Q: The target is an LTXXQ motif family protein from Mucilaginibacter: MKTRIFTLFASCFTLVFMLNTSLVFSQDIAATMKSRTPEEKAQGLTMIMKSKLNLDSAQTTKVQAINLKYAIKTDPIMKGDGGKFAKFKQLKEIQKDKNADLKAVFTADQYQQYQTLQEEMKEKIKENMKEHKQS
The starting minibinder is: SEEEVKEILEYISNIIEKYHDKDDDIVDRKVNPLMDLAISIAGRGSVIEIVLKALKEAKSDEERMIASAKLAFLPVDDDDLFEGVAILADDDN

Predicted structure:
């Protein structure tokens, strides 16, 4: 039970977005969350990483800069007119580069915890893919 | 039938394998209508289950890339979910 709650919270800022709209009286909340700026996304993700990985103050500052850098790179790709496969390849490369930058900040134990967090996120993405309704 | 959908998904795999490092636009043009056809035959849920099984069973970086790329062609109207598909392709361990 605690692990499942932790996993749901760890995927909160990307995936809870969709789940929480079913519990709210207004669909405007879902639209508002989808309009989050790269800065807001980076801050939210950094707060999760700080908590889950026990980042110190210096690490938190560096992780915030990294998360912001890659949120800024991702934003025009998602908003642009590129095809699905081109976007997929660009996003895949961004994730690889982001992991490399984070690895340089984390201790070995923290990076292993980060990889565990990523596996939990992958499971949530798979679940949401199965439950997603078009339109 | 499910066998027809598996044949379509294998054909999609071959297109991705052939063109993924040559021409992204060709991949999009060839794969989009085939994915729509697969979904029309068996439904979104069945197609997703087959592709996720292939992703779970993947033994190489290329097999994982092909399976996760097929997920990217599923119709979604959620940018965050689409972005998540690229995370699925990440094999950082």
């Amino acid at each position: 039970m605690k692990t499942r709650i932790f996993t749901l919270f760890a995927s909160c800022f990307t995936l809870v977005f969709m789940l929480n709209t079913s519990l709210v009286f207004s669909q405007d909340i879902a639209a508002t969350m989808k309009s989050r700026t790269p800065e807001e996304k980076a801050q939210g993700l950094t707060m999760i990483m700080k908590s889950k990985l026990n980042l110190d103050s210096a690490q938190t500052t560096k992780v915030q800069a990294i998360n912001l850098k890659y949120a800024i790179k991702t934003d025009p790709i998602m908003k642009g007119d590129g095809g699905k496969f081109a976007k997929f390849k660009q996003l895949k490369e961004i994730q690889k580069d982001k992991n490399a930058d984070l690895k340089a900040v984390f201790t070995a134990d923290q990076y292993q915890q980060y990889q565990t967090l990523q596996e939990e996120m992958k499971e949530k993405i798979k679940e949401n893919m199965k439950e997603h309704k078009q339109s | 039938s499910e066998e027809e959908v598996k044949e379509i998904l294998e054909y999609i795999s071959n297109i991705i394998e052939k063109y993924h490092d040559k021409d992204d636009d060709i991949v999009d043009r060839k794969v989009n209508p085939l994915m729509d056809l697969a979904i029309s035959i068996a439904g979104r849920g069945s197609v997703i289950e087959i592709v996720l099984k292939a992703l779970k069973e993947a033994k190489s970086d290329e097999e994982r890339m092909i399976a996760s790329a097929k997920l990217a062609f599923l119709p979604v109207d959620d940018d965050d979910l689409f972005e998540g598909v690229a995370i699925l392709a990440d094999d950082d361990n």

A: All structures and binding effects here are predictions, not measurements, and may be mistaken.

Q: What does D to R at position 28, in the binder's second helix, do?

A: Predicted affinity decreases sharply. D28 hydrogen-bonds to the backbone of target K84 and F85, and with arginine the model cannot place the binder reliably. A short acid probably suits this lysine-rich spot better than a long, positive side chain.

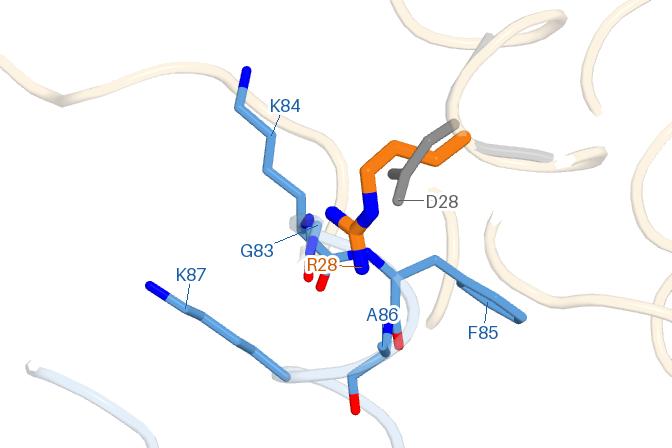
D to R at position 28, overlaid on the earlier pose near target G83 to K87, with the old side chain gray, the new orange and the target blue. Here and below, any dashes link polar atoms that lie close in one sampled model; the text counts only contacts that most of the models share.

Q: And I to Y at position 48, in the third helix?

A: The predicted effect is negative. Isoleucine rests against target K130, whereas tyrosine reaches I125, K126 and M129. The binder shifts and its L52, V76 and L81 lose contacts, suggesting that the ring fits only by displacing its neighbors.

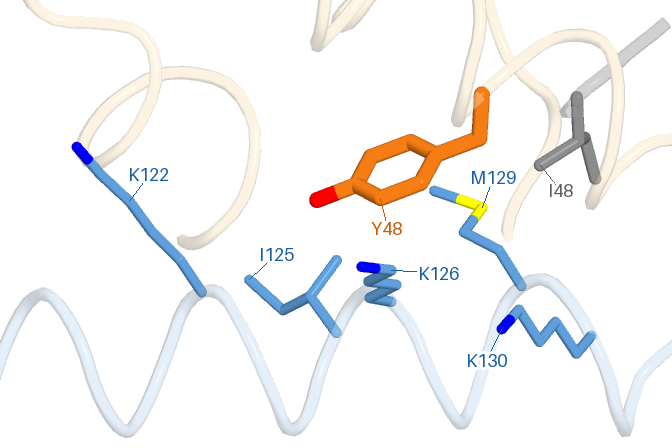
I to Y at position 48, with target I125, K126, M129 and K130.

Q: What about R to I at position 44 with L to K at position 52, in that same helix?

A: This variant is less likely to bind, by the model. Isoleucine touches target K133 but cannot keep the arginine's hydrogen bond to the H132 backbone. The new lysine puts a positive charge beside target K126. Either could be responsible.

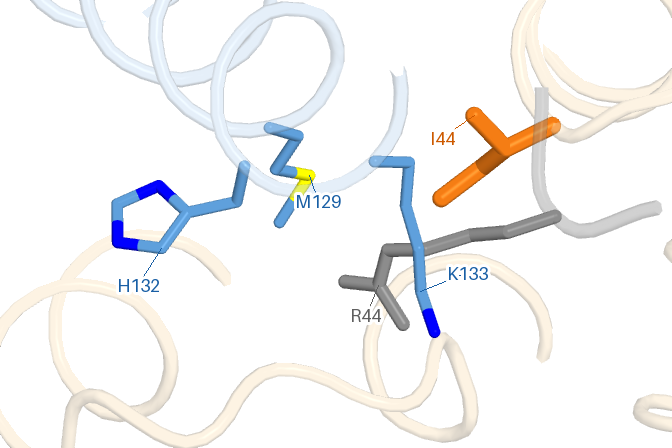
R to I at position 44, with target M129, H132 and K133.

Q: Suppose L goes to Y at position 71 and F to Y at position 82, in the fourth and fifth helices?

A: Predicted affinity decreases a lot. Y71 still meets target M129, but Y82 keeps only M78 and K87, losing K84 and L91, and the pose moves. The added hydroxyl may not suit a snug, greasy site, though the two mutations cannot be separated.

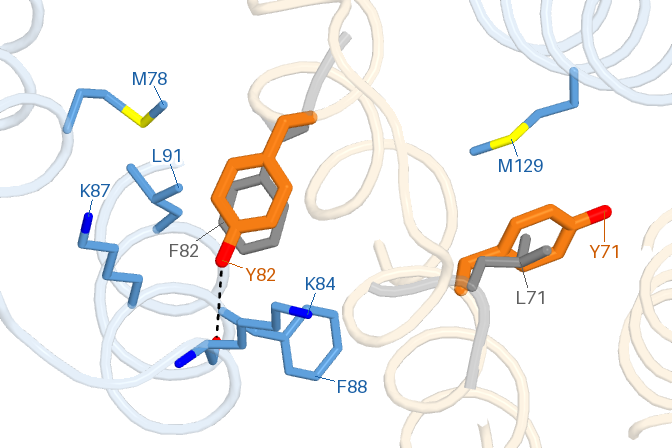
L to Y at position 71 and F to Y at position 82, with target M78, K84, K87, L91 and M129.

Q: How about L to D at position 52 with D to W at loop position 77?

A: Predicted affinity stays about level. D52 gains a salt bridge to target K126 but sits near the negative E123. W77 leans on target H132, giving up hydrogen bonds to it and to K34. Gains and losses may cancel.

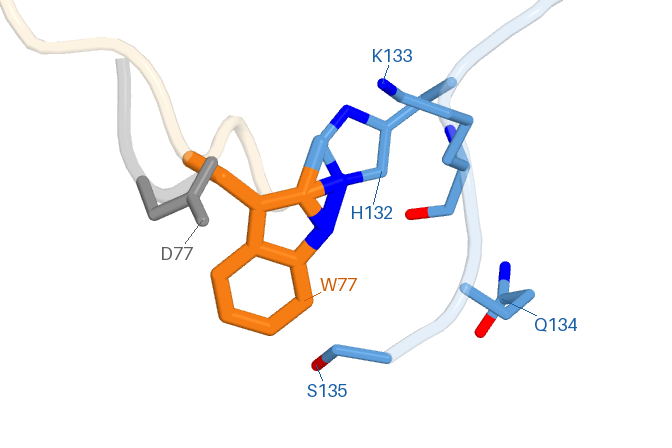
D to W at position 77, with target H132 to S135.

Q: What comes of F to K at position 73, in the fourth helix, with D to T at position 92, in the tail?

A: The predicted effect is strongly negative, and no dependable complex emerges. F73 lies against target K84 and F85, where a lysine would plausibly lose aromatic packing and add repulsion. Replacing D92 also puts its hydrogen bond to target Y111 at risk.

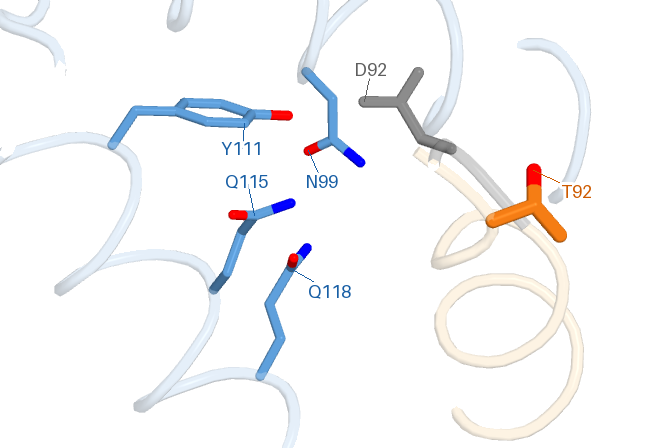
D to T at position 92, with target N99, Y111, Q115 and Q118.

Q: And L to V at position 71 alone?

A: Predicted affinity decreases. Leucine reaches target M129, while valine makes no lasting contact, and the binder's hold on K130 and H132 loosens. Valine is equally nonpolar but apparently too short.

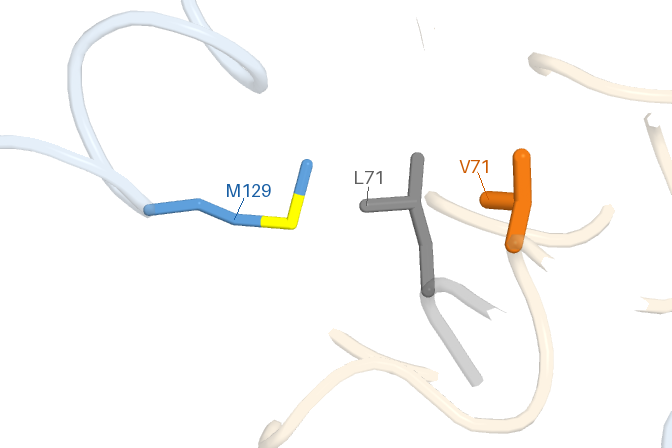
L to V at position 71, with target M129.

Q: What about A to W at position 72 with I to E at position 87, in the fourth and fifth helices?

A: By the model, binding becomes less likely. Alanine touches only target F88; tryptophan adds K84, K87 and L91, but binder contacts with M78, M129 and K130 disappear. E87 leaves target K122 and I125 for Q95. Crowding or lost hydrophobic contact could outweigh the ring's wider reach.

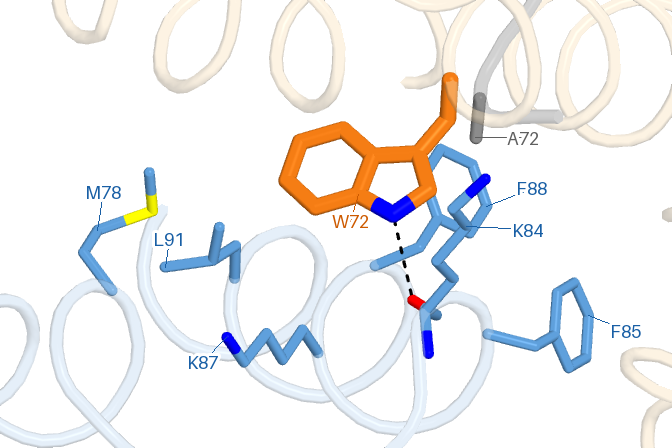
A to W at position 72, with target K84, K87, F88 and L91.

Q: What if D goes to N at both positions 90 and 92, in the tail?

A: The predicted effect is roughly neutral. N90 trades hydrogen bonds with target N99 and Q118 for one to the K92 backbone, and N92 trades Y111 for E119. The similarly sized amides seem simply to find other polar partners.

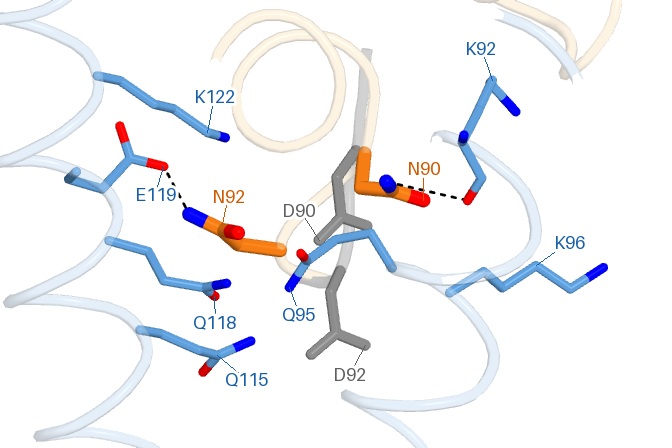
D to N at positions 90 and 92, with target K92, Q95, Q115, E119 and K122.

Q: And D to W at loop position 78?

A: The variant is far less likely to bind, by the model. Aspartate only grazes target K34 and H132, and tryptophan only grazes K84, so direct contacts explain little. Binder I48, L74 and D77 lose contacts, perhaps because the loop is reshaped.

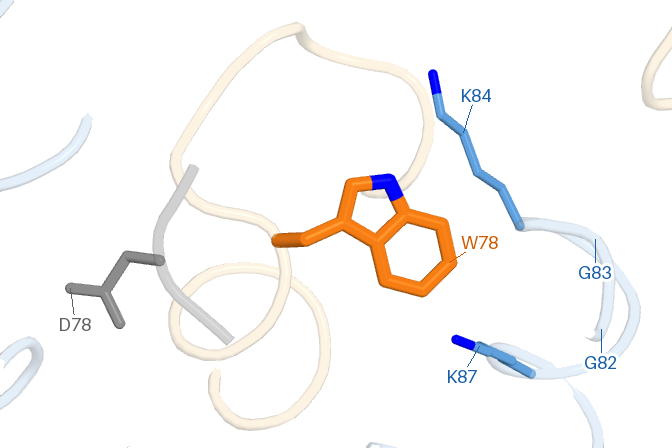
D to W at position 78, with the old binder overlaid on the new pose near target G82 to K84 and K87.

Q: How does S to T at position 68 fare with D to P at position 79, in the fourth and fifth helices?

A: Predicted affinity increases, making this the best design so far. T68 keeps the serine's contact with target F88 and carries an extra methyl. P79 has less contact with target M78 than the aspartate, but binder E83 gains a salt bridge to K41. Proline may steady the start of its helix, though neither mutation is tested alone.

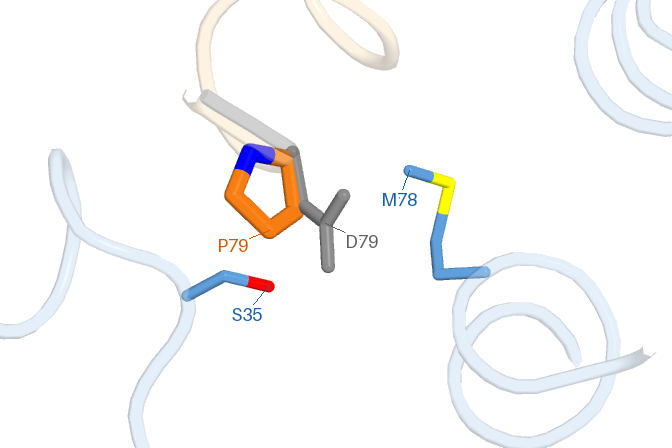
D to P at position 79, with target S35 and M78.

Q: On that design, what about L to K at position 52 with F to W at position 73?

A: Predicted affinity decreases steeply. K52 swaps the leucine's packing against target K126 and K130 for a hydrogen bond to the K126 backbone. W73 stays against target K84 and F85 but loses a backbone hydrogen bond to K84. Positive charge among lysines and a bulkier ring are both suspects.

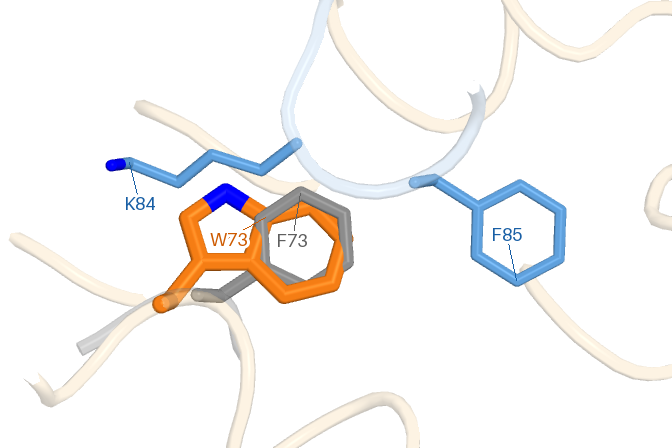
F to W at position 73, with target K84 and F85.

Q: And V to A at loop position 76 with D to N at position 92?

A: The predicted effect is positive, and both mutations join the best design so far. Position 76 hardly meets the target with either side chain. N92 keeps the hydrogen bonds to target Y111 and Q115 and adds one to Q118. That may help, but N92 brought no gain alongside N90, and the smaller A76 could also contribute.

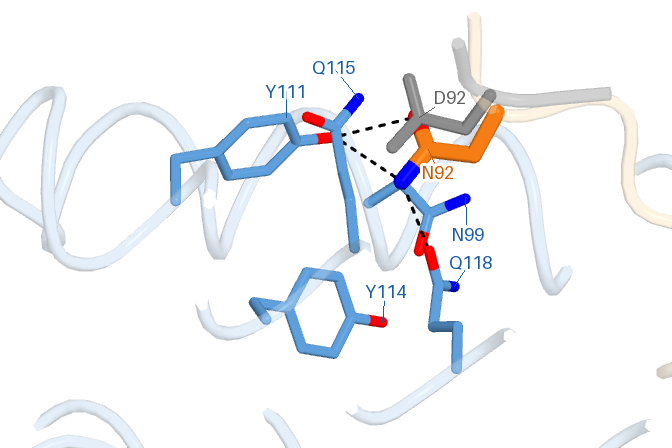
D to N at position 92, with target N99, Y111, Q115 and Q118.

Q: What does G to P at position 45, in the third helix, do?

A: Binding becomes much less likely in the model, which finds no trustworthy pose. Glycine has no stable target contact to lose, so rigid proline may instead distort the backbone beside binder R44.

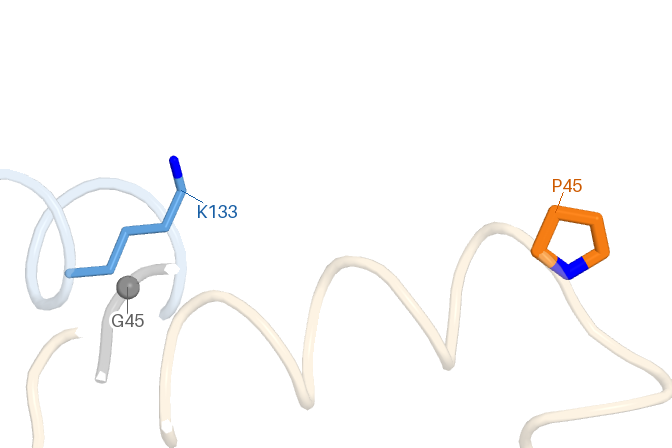
G to P at position 45, overlaid on the earlier pose near target K133.

Q: What about A to D at position 72 with D to T at position 78?

A: There is a large negative predicted effect, with no reliable placement. A72 sits against target F88, and burying a charge there is probably costly. D78 only brushes target H132, but its replacement might disturb the loop.

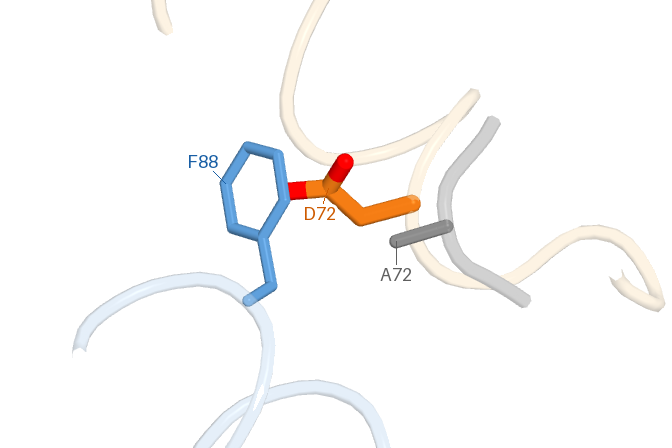
A to D at position 72, overlaid on the earlier pose near target F88.

Q: And P to V at position 75, ending the fourth helix?

A: Predicted affinity increases, so the mutation is kept. Both residues touch target M129, leaving no obvious local explanation. Elsewhere, binder I16, N32 and M65 pick up contacts with target F85, K84 and F88 respectively, while D28 loses some. Removing proline may let the helix settle.

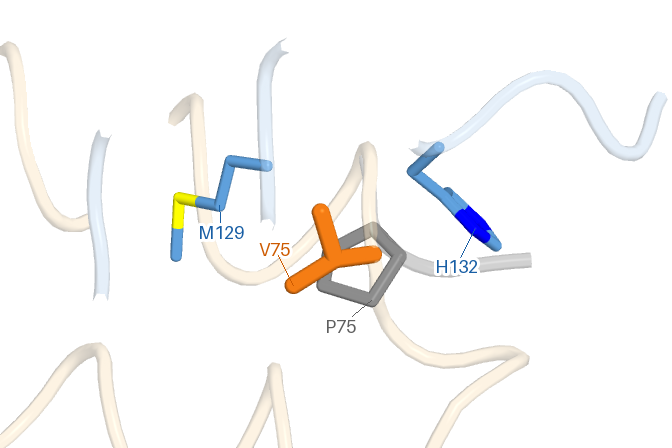
P to V at position 75, with target M129 and H132.

Q: Which design is best overall, and what does this target want?

A: The best carries T68, V75, A76, P79 and N92, and its predicted affinity is far above the start's: SEEEVKEILEYISNIIEKYHDKDDDIVDRKVNPLMDLAISIAGRGSVIEIVLKALKEAKSDEERMIATAKLAFLVADDPDLFEGVAILADDNN

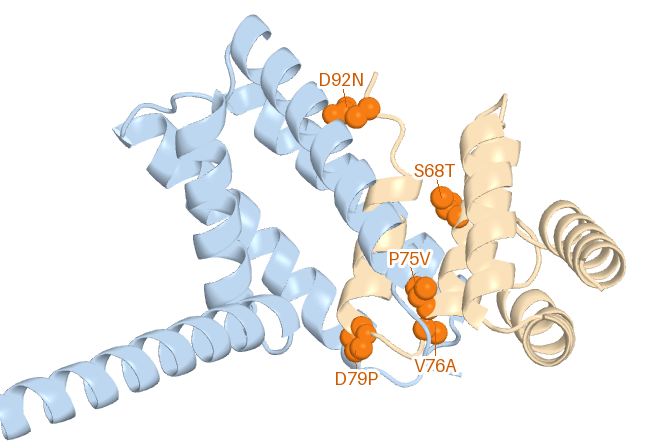
The final complex, target pale blue and binder pale orange, with changed side chains as orange spheres.

The predictions favor nonpolar cover for two target patches. Binder I16, V27, M65, A69, A72, F73 and F82 surround target F85, F88 and L91, while I48, L71, V75, I87 and L88 cover I125 and M129. Size appears to matter: leucine for reach at 71, isoleucine over tyrosine at 48 and, judging from paired mutations, alanine at 72 and phenylalanine at 73 and 82.

Around these patches, the model favors acids at binder positions 24, 28 and 83, near the target's lysines, and small polar side chains at 90 and 92 for hydrogen bonds. It disfavors arginine at 28, proline at 45 and tryptophan at 78, and, less certainly, lysine at 52 or 73 and a buried charge at 72.